# Mutating a nanobody against a bacterial YjzC family protein

The target was a bacterial YjzC family protein: MPVFQKEKTMASKPVFRPGQEAPRSGQWEQIGPRGGRTGNERTVTRGEPLPPTPRPGMGYILVDPTKHGGRSK

The starting nanobody, numbered sequentially rather than by an antibody scheme, was: QVQLQESGGGLVQPGGSLRLSCAASGLTISNAFVSWYRQAPGKERELVATTNEKYGNTQYADSVKGRFTISRDNAKNTVSLQMNSLKPEDTAVYYCNLFKGRGYYYYDYWGQGTQVTVSS

In silico complex, binder last:
């Protein structure tokens, strides 16, 4: 079932779903179905599909954008 | 039209084994996350195992590590879950799941589920 991924639930952080390609490399935090922060992060590379979540309905937000190859901090 | 069809569920005694299969049609499982979830009565559906050929290590829920093995056959477009040393707490409906993204869109496909019952 295709879903348009634009979400308005968080001020400056769009929510992505499992299977969507990450638009930026970095640390991606799993968030609950109602937007609650879990603190569980996955490292995901730009273009890589976001991995499955422990429960259906969870999503991801980007919390620490980085570039592989040593350009970050 | 995408369809996921699970098979292989049934009744088994504790300590027994079952092998679940999921046949996909309408899209190829290559480069997708292919997963098994399960839902016990009165509980939320939970991830059991997932695999992606290109982008990720195979991962298992802690409760099934060492007992369950997910595998895929790209030529047959199928994914399987070998379940060994089954326990009563493994009783659930098991669902095949596939996530795939394309640009702005993502696709979330589920099978109808297959019942696994572990009981004396």
């Amino acid at each position: 079932m295709p879903v348009f991924q634009k979400e308005k639930t968080m001020a400056s952080k769009p929510v992505f779903r499992p299977g969507q390609e990450a638009p930026r490399s970095g640390q991606w935090e799993q968030i609950g179905p109602r937007g609650g922060r879990t603190g569980n992060e996955r490292t995901v590379t730009r273009g890589e599909p976001l991995p499955p979540t422990p429960r259906p309905g969870m999503g991801y937000i980007l919390v620490d954008p980085t570039k592989h190859g040593g350009r970050s901090k | 039209q995408v369809q996921l069809q699970e098979s292989g569920g049934g009744l088994v005694q504790p300590g027994g084994s079952l092998r679940l299969s999921c046949a996909a049609s309408g899209l190829t499982i290559s480069n997708a996350f292919v997963s098994w979830y399960r839902q016990a009565p009165g509980k939320e559906r939970e991830l059991v195992a997932t695999t992606n050929e290109k982008y990720g290590n195979t991962q298992y829920a802690d409760s099934v590590k060492g007992r369950f093995t997910i595998s895929r056959d790209n030529a047959k477009n199928t994914v399987s879950l070998q379940m060994n040393s089954l326990k009563p707490e493994d009783t659930a409906v098991y669902y095949c799941n596939l996530f795939k993204g394309r640009g702005y869109y993502y696709y979330d496909y589920w099978g109808q589920g297959t019942q696994v019952t572990v009981s004396s």

Every structure and every effect on binding below was computed, not measured.

## Round 1: G101D, Y105I, Y107Q

The CDR3 mutations G101D, Y105I and Y107Q were together strongly disfavored by the calculation. In the starting design, which served as the baseline, binder Gly101 shared a backbone hydrogen bond with target Gly19, while binder Tyr105 and Tyr107 rested on target Phe4 and Pro2, respectively.

The mutant could not be placed reliably, so its contacts were unknown. Aspartate may have crowded the close backbone approach, or the lost rings may have mattered. The baseline was kept.

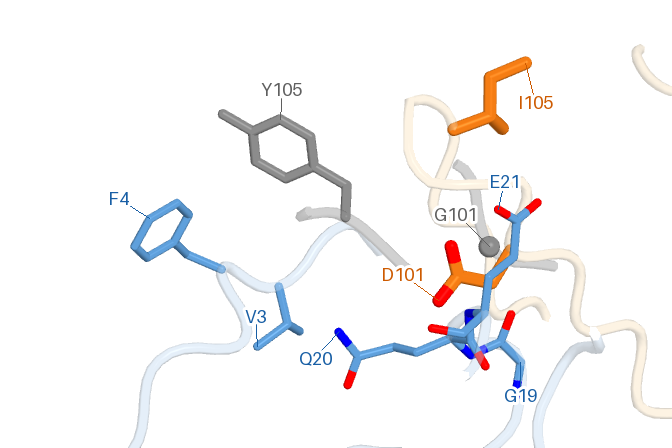
G101D and Y105I overlaid on the baseline pose near target Phe4 and Gly19, with old side chains in gray, new ones in orange and target residues in blue. Dashes in these pictures mark polar contacts in a single prediction; the text follows the consensus of the predictions, so the two can differ.

## Round 2: Y106M

With Y106M alone, predicted affinity was much lower. Tyr106 in CDR3 had lain against target Val3, Arg17 and Gln20, and its backbone had hydrogen-bonded to that of Val3. No dependable binding mode emerged for the mutant. Methionine offers the same backbone groups, so the likelier problem was exchanging a flat ring for a flexible chain.

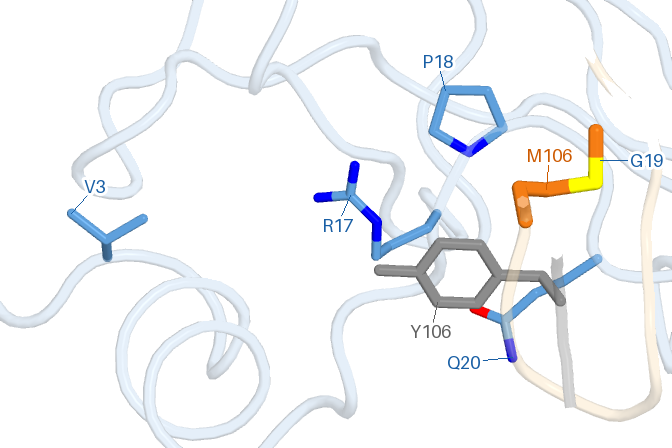
Y106M beside target Val3, Arg17 and Gln20.

## Round 3: T50M

T50M, in CDR2, was predicted to be highly deleterious. The short binder Thr50 had sat against target Pro52, and with methionine the complex became uncertain. A plausible reading was that there was too little room beside the proline for a longer side chain.

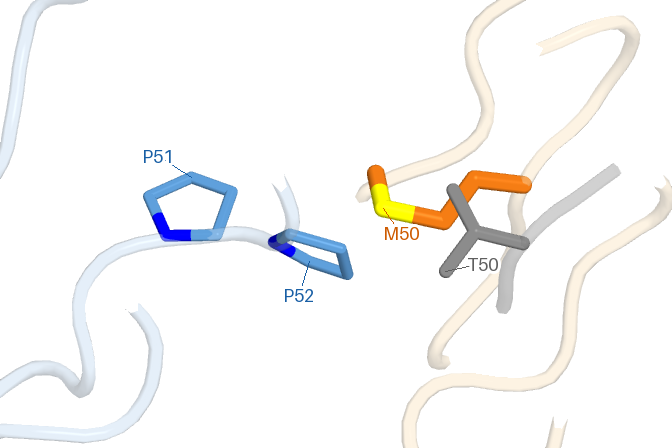
T50M next to target Pro51 and Pro52.

## Round 4: F33Y, K100R, Y106N

The variant carrying F33Y, K100R and Y106N was expected to be a weaker binder than the baseline. Phe33 in CDR1 had covered target Pro49, Pro51 and Pro52, a typical pairing of an aromatic face with proline rings. Lys100 in CDR3 had only grazed target Gly19.

The new contacts could not be trusted. Removing the ring of binder Tyr106 from target Val3, Arg17 and Gln20 was a reasonable suspect, although the penalty was smaller than for Y106M and the added hydroxyl at position 33 was not tested separately.

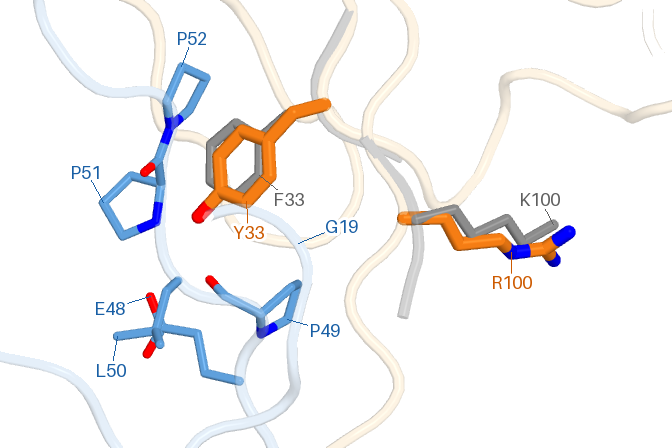
F33Y and K100R on the baseline pose, with target Gly19, Pro49, Pro51 and Pro52.

## Round 5: K100R

On its own, K100R was predicted to be neutral. Arginine kept the positive charge and long reach of the CDR3 lysine, and it brushed target Gly19 just as lightly. That pointed toward the other mutations as the source of the loss in round 4. Lys100 stayed in the baseline.

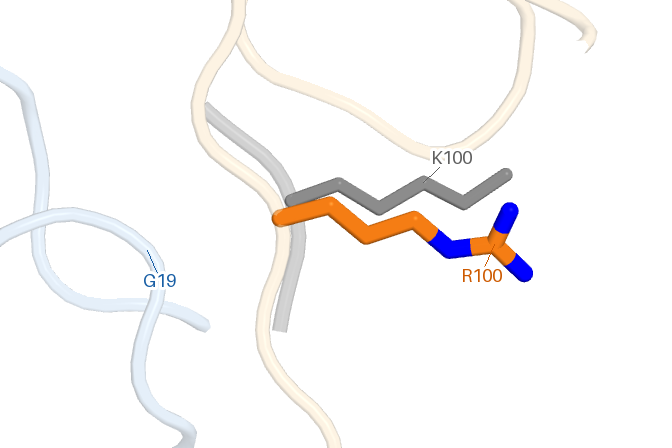
K100R alongside target Gly19.

## Round 6: Y55L, Y107S, Y109W

The calculation heavily disfavored the combination of Y55L, Y107S and Y109W. Tyr55 in CDR2 had leaned on target Glu48 and Pro49. In CDR3, Tyr107 had met target Pro2, and Tyr109 had scarcely reached target Met1.

The variant had no well-defined position on the target. Both Y55L and Y107S took an aromatic ring away from a proline, which could have been costly, but the bulkier Trp109 could also have contributed.

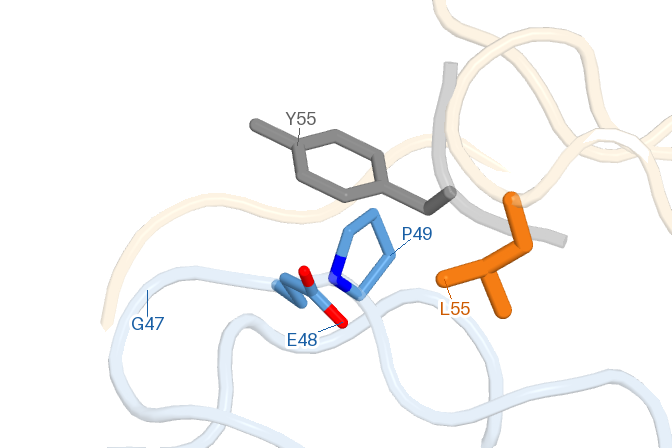
Y55L near target Gly47, Glu48 and Pro49.

## Round 7: N52F, G101S, D108N

Predicted affinity was lower after N52F, G101S and D108N. Asn52 in CDR2 and Asp108 in CDR3 had made only marginal contact with target Pro49 and Met1, respectively, whereas binder Gly101 had bonded to the backbone of target Gly19.

The mutant's geometry was unresolved. As in round 1, giving Gly101 a side chain may have disturbed the loop, though the large ring at binder position 52 or the lost charge at 108 could also have been responsible.

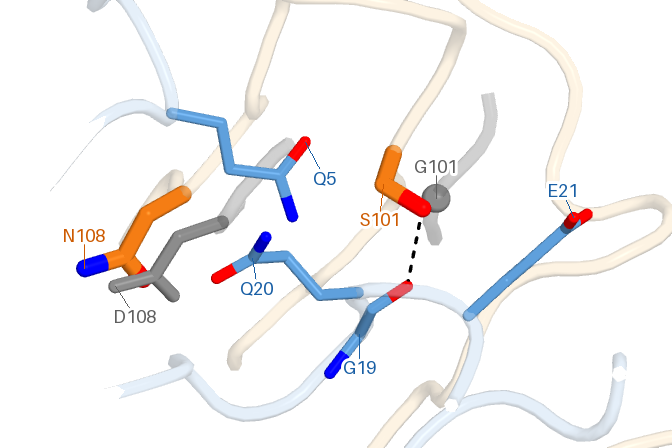
G101S and D108N with target Gln5, Gly19, Gln20 and Glu21.

## Round 8: N31D, Y106E, Y107E

Introducing N31D, Y106E and Y107E gave what was expected to be a far weaker binder. Asn31 in CDR1 had no persistent partner, but the CDR3 tyrosines had engaged target Pro2, Val3, Arg17 and Gln20.

Glutamate near target Arg17 might look like a route to a salt bridge, yet no credible complex was obtained. Any attraction was probably outweighed by lost aromatic packing or by the cost of placing acidic groups side by side.

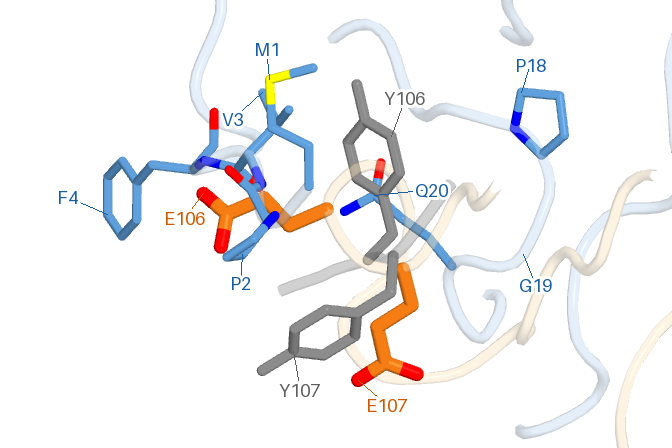
Y106E and Y107E superposed on the baseline pose, near target Pro2, Val3 and Gln20.

## Round 9: K100S

K100S was predicted to be severely deleterious. Binder Lys100 had hardly touched target Gly19, yet with serine the nanobody had no settled placement. The contacts did not explain this result. Since arginine had been tolerated, positive charge or a role in shaping CDR3 may have been involved.

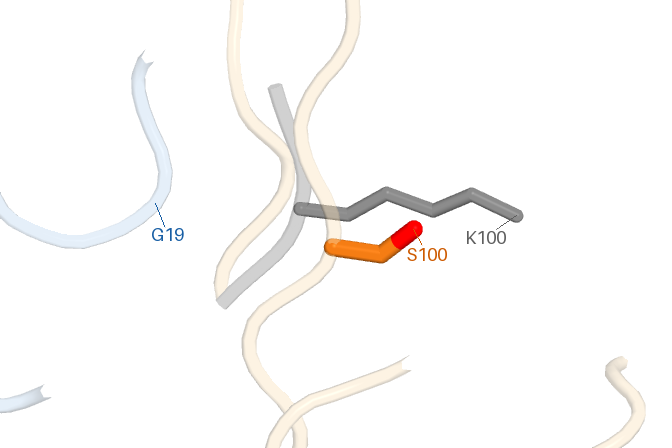
K100S beside target Gly19.

## Round 10: K100L

For K100L, predicted affinity fell far below the baseline. Again only a glancing contact with target Gly19 had been at stake, and again the mutant's arrangement was uncertain. Hydrophobic bulk apparently could not stand in for lysine, suggesting that this CDR3 position needed a long, positively charged side chain.

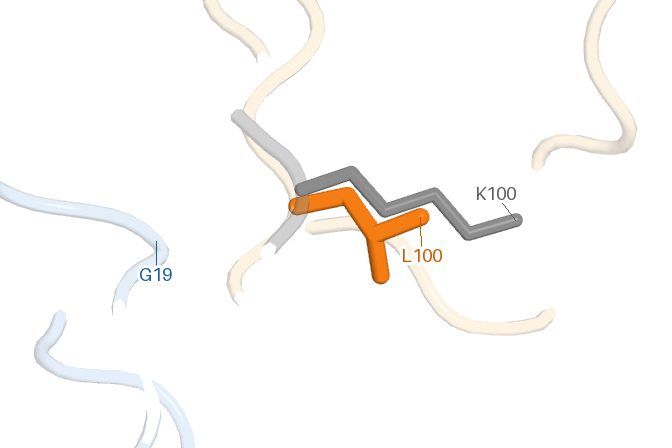
K100L laid onto the baseline pose next to target Gly19.

## Round 11: K100G, Y104S, Y107K

Together, K100G, Y104S and Y107K were sharply disfavored by the calculation. Within CDR3, Lys100 had skimmed target Gly19, Tyr104 had skimmed target Gln5 and Gln20, and Tyr107 had rested on target Pro2.

No replacement contacts could be assigned. Given rounds 9 and 10, losing Lys100 might have been enough by itself, so this round said little about either tyrosine.

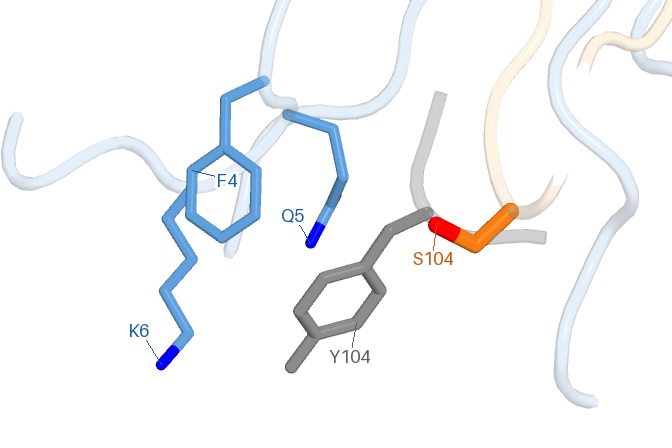
Y104S on the baseline pose, with target Phe4, Gln5 and Lys6.

## Round 12: S35A

The CDR1 mutant S35A was expected to be a much weaker binder. Binder Ser35 had been in only faint contact with target Pro52, which did not account for the alanine variant's lack of a reliable fit. The hydroxyl may have supported the nanobody's local structure. The starting design remained the baseline.

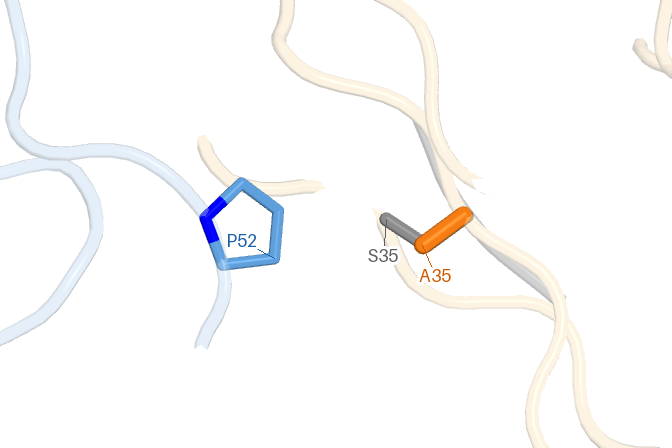
S35A overlaid on the baseline pose beside target Pro52.

## Round 13: A32Y, F33W, F99L

The combination of A32Y, F33W and F99L was favored by the calculation and became the new baseline. In CDR1, Trp33 kept the packing that phenylalanine had made against target Pro51 and Pro52, and it added a hydrogen bond to the backbone of Pro49. Tryptophan suits such a site because it has both a broad face for prolines and an NH for a carbonyl.

In CDR3, Phe99 had contacted target Pro18, whereas Leu99 also reached target Gly19 and Pro52, perhaps because its branched shape fitted better. Binder position 32 had no lasting target contact before or after. Elsewhere, binder Gly103 gained a backbone hydrogen bond to target Glu21, binder Tyr106 picked up target Gly19, and framework Leu47 lost its contact with target Pro52. The gain could not be assigned to any single mutation.

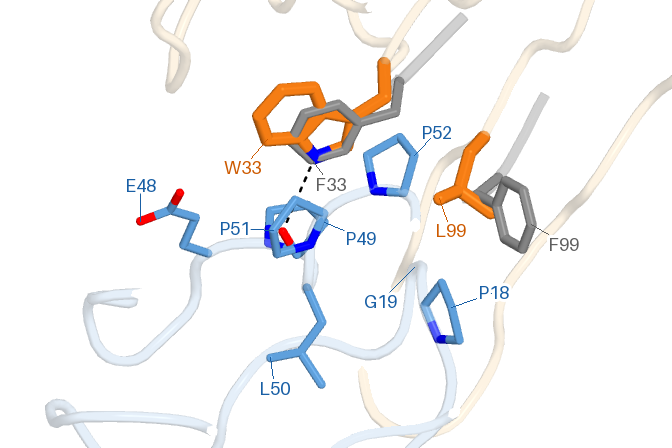
F33W and F99L among target Pro18, Gly19, Pro49, Pro51 and Pro52.

## Round 14: T50G

Predicted affinity was higher with T50G, which was carried forward. Thr50 in CDR2 had touched target Pro52, while glycine made no stable contact of its own. Around it, binder Trp33 settled against target Pro49, binder Leu47 regained target Pro52, and binder Asn57 formed a hydrogen bond to target Glu48. Binder Tyr106 lost its contact with target Gly19.

Removing the side chain probably let the proline-rich stretch sit closer against the neighboring binder residues. That also fitted round 3, where a longer side chain at this position had been strongly disfavored.

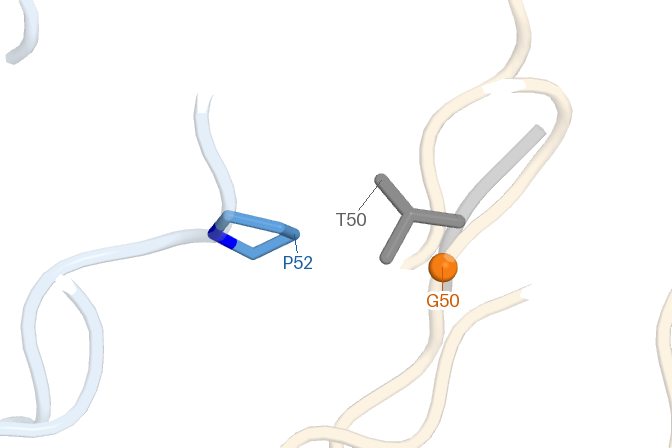
T50G next to target Pro52.

## Round 15: N52I, G103R, Y106H

N52I, G103R and Y106H were jointly predicted to be beneficial, and all entered the baseline. In CDR2, Ile52 packed against target Pro49, which asparagine had merely brushed, giving the proline ring a nonpolar partner. In CDR3, His106 preserved the tyrosine's contacts with target Arg17 and Gln20. Unlike the methionine, asparagine and glutamate tried there earlier, it kept an aromatic ring.

Binder Gly103 had no consistent contact in the preceding baseline. Arg103 made a backbone hydrogen bond to target Gln20, and its neighbor Arg102 gained a backbone-to-backbone bond with target Glu21. Arg103 also came close to target Arg46, a potentially repulsive pairing, so the net gain did not mean that every change had helped.

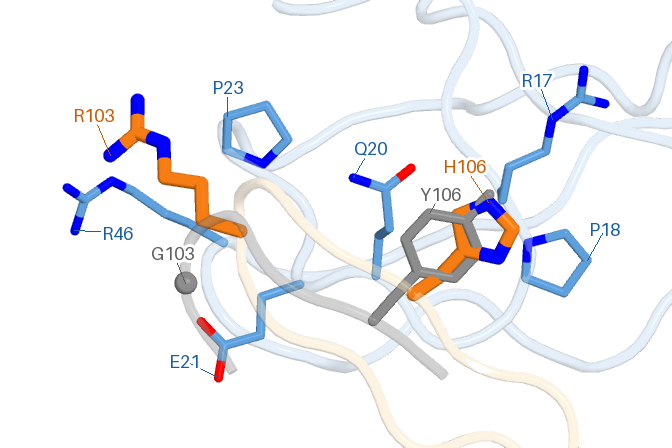
Y106H and G103R with target Arg17, Gln20, Glu21 and Arg46.

## Round 16: Y105F

Y105F left predicted affinity essentially unchanged and was not adopted. Although this CDR3 tyrosine had rested on target Phe4 in the starting design, by now it only grazed target Gln20, as did phenylalanine. Its hydroxyl seemed to contribute little.

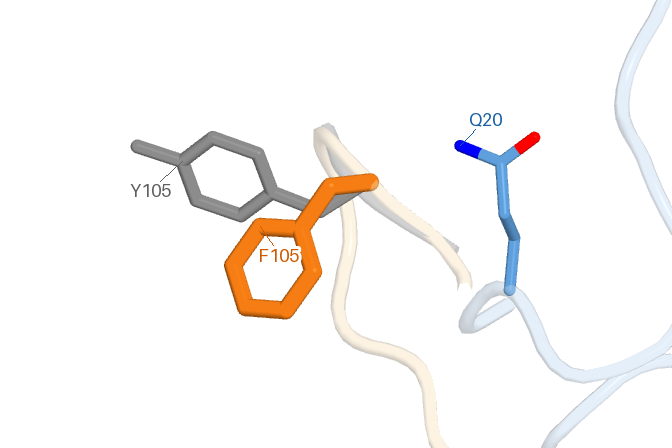
Y105F beside target Gln20.

## Round 17: S35R

The calculation strongly disfavored S35R, and the baseline was retained. Ser35 in CDR1 had sat just within reach of target Pro52, and the arginine variant gave no trustworthy complex. Crowding was plausible, but the smaller alanine had also fared badly, so both the size and the hydroxyl of serine may have mattered.

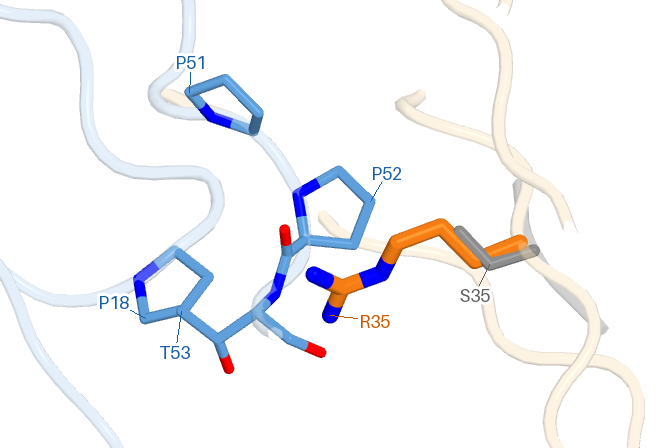
S35R superposed on the baseline pose, near target Pro18, Pro51, Pro52 and Thr53.

## The resulting design

The best design came from round 15 and carried A32Y, F33W, T50G, N52I, F99L, G103R and Y106H. Its interface was modelled with confidence, and its predicted affinity was much higher than that of the starting nanobody.

Its sequence was: QVQLQESGGGLVQPGGSLRLSCAASGLTISNYWVSWYRQAPGKERELVAGTIEKYGNTQYADSVKGRFTISRDNAKNTVSLQMNSLKPEDTAVYYCNLLKGRRYYHYDYWGQGTQVTVSS

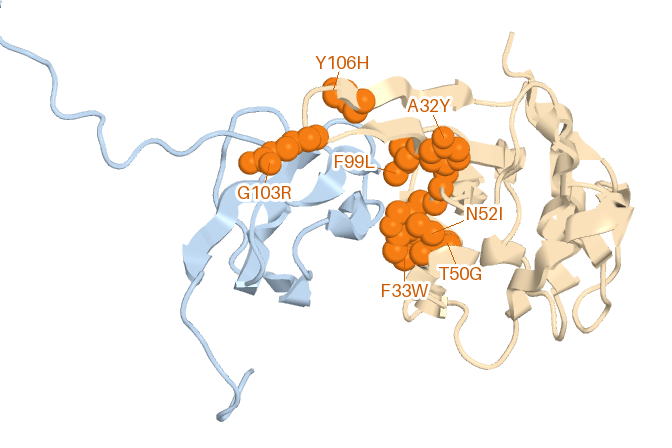
The whole final complex, with the target in pale blue, the binder in pale orange and the side chains that differ from the start as orange spheres.

## What this target wants from a binder

The predictions favored aromatic and aliphatic side chains along the target's proline-rich stretch from Pro49 to Pro56. Binder Trp33 combined proline packing with a hydrogen bond to the target backbone, binder Ile52 and Tyr55 met target Pro49, and binder Leu99 spanned target Pro18 and Pro52. Most of these were changed only in groups. The clearest individual gain came from glycine at binder position 50, where leaving space appeared more useful than making a contact.

The framework, which was never mutated, carried the rest of that stretch. Its Tyr37 and Leu47 hydrogen-bonded to the backbone of target Thr53 and Pro54, respectively, its Glu44 formed a salt bridge with target Arg55, and its Arg45 and Trp110 lay against target Pro56. Along target Arg17 to Glu21, the favored design used backbone hydrogen bonds from binder Arg102 and Arg103 and an aromatic ring at binder position 106.

The predictions also favored keeping the binder's Ser35 and a lysine or arginine at position 100, however slight their contacts looked. They argued against a long side chain at 50 and against losing the ring at 106. Replacing binder Gly101 or Tyr107 was disfavored too, though only ever in combination with other mutations.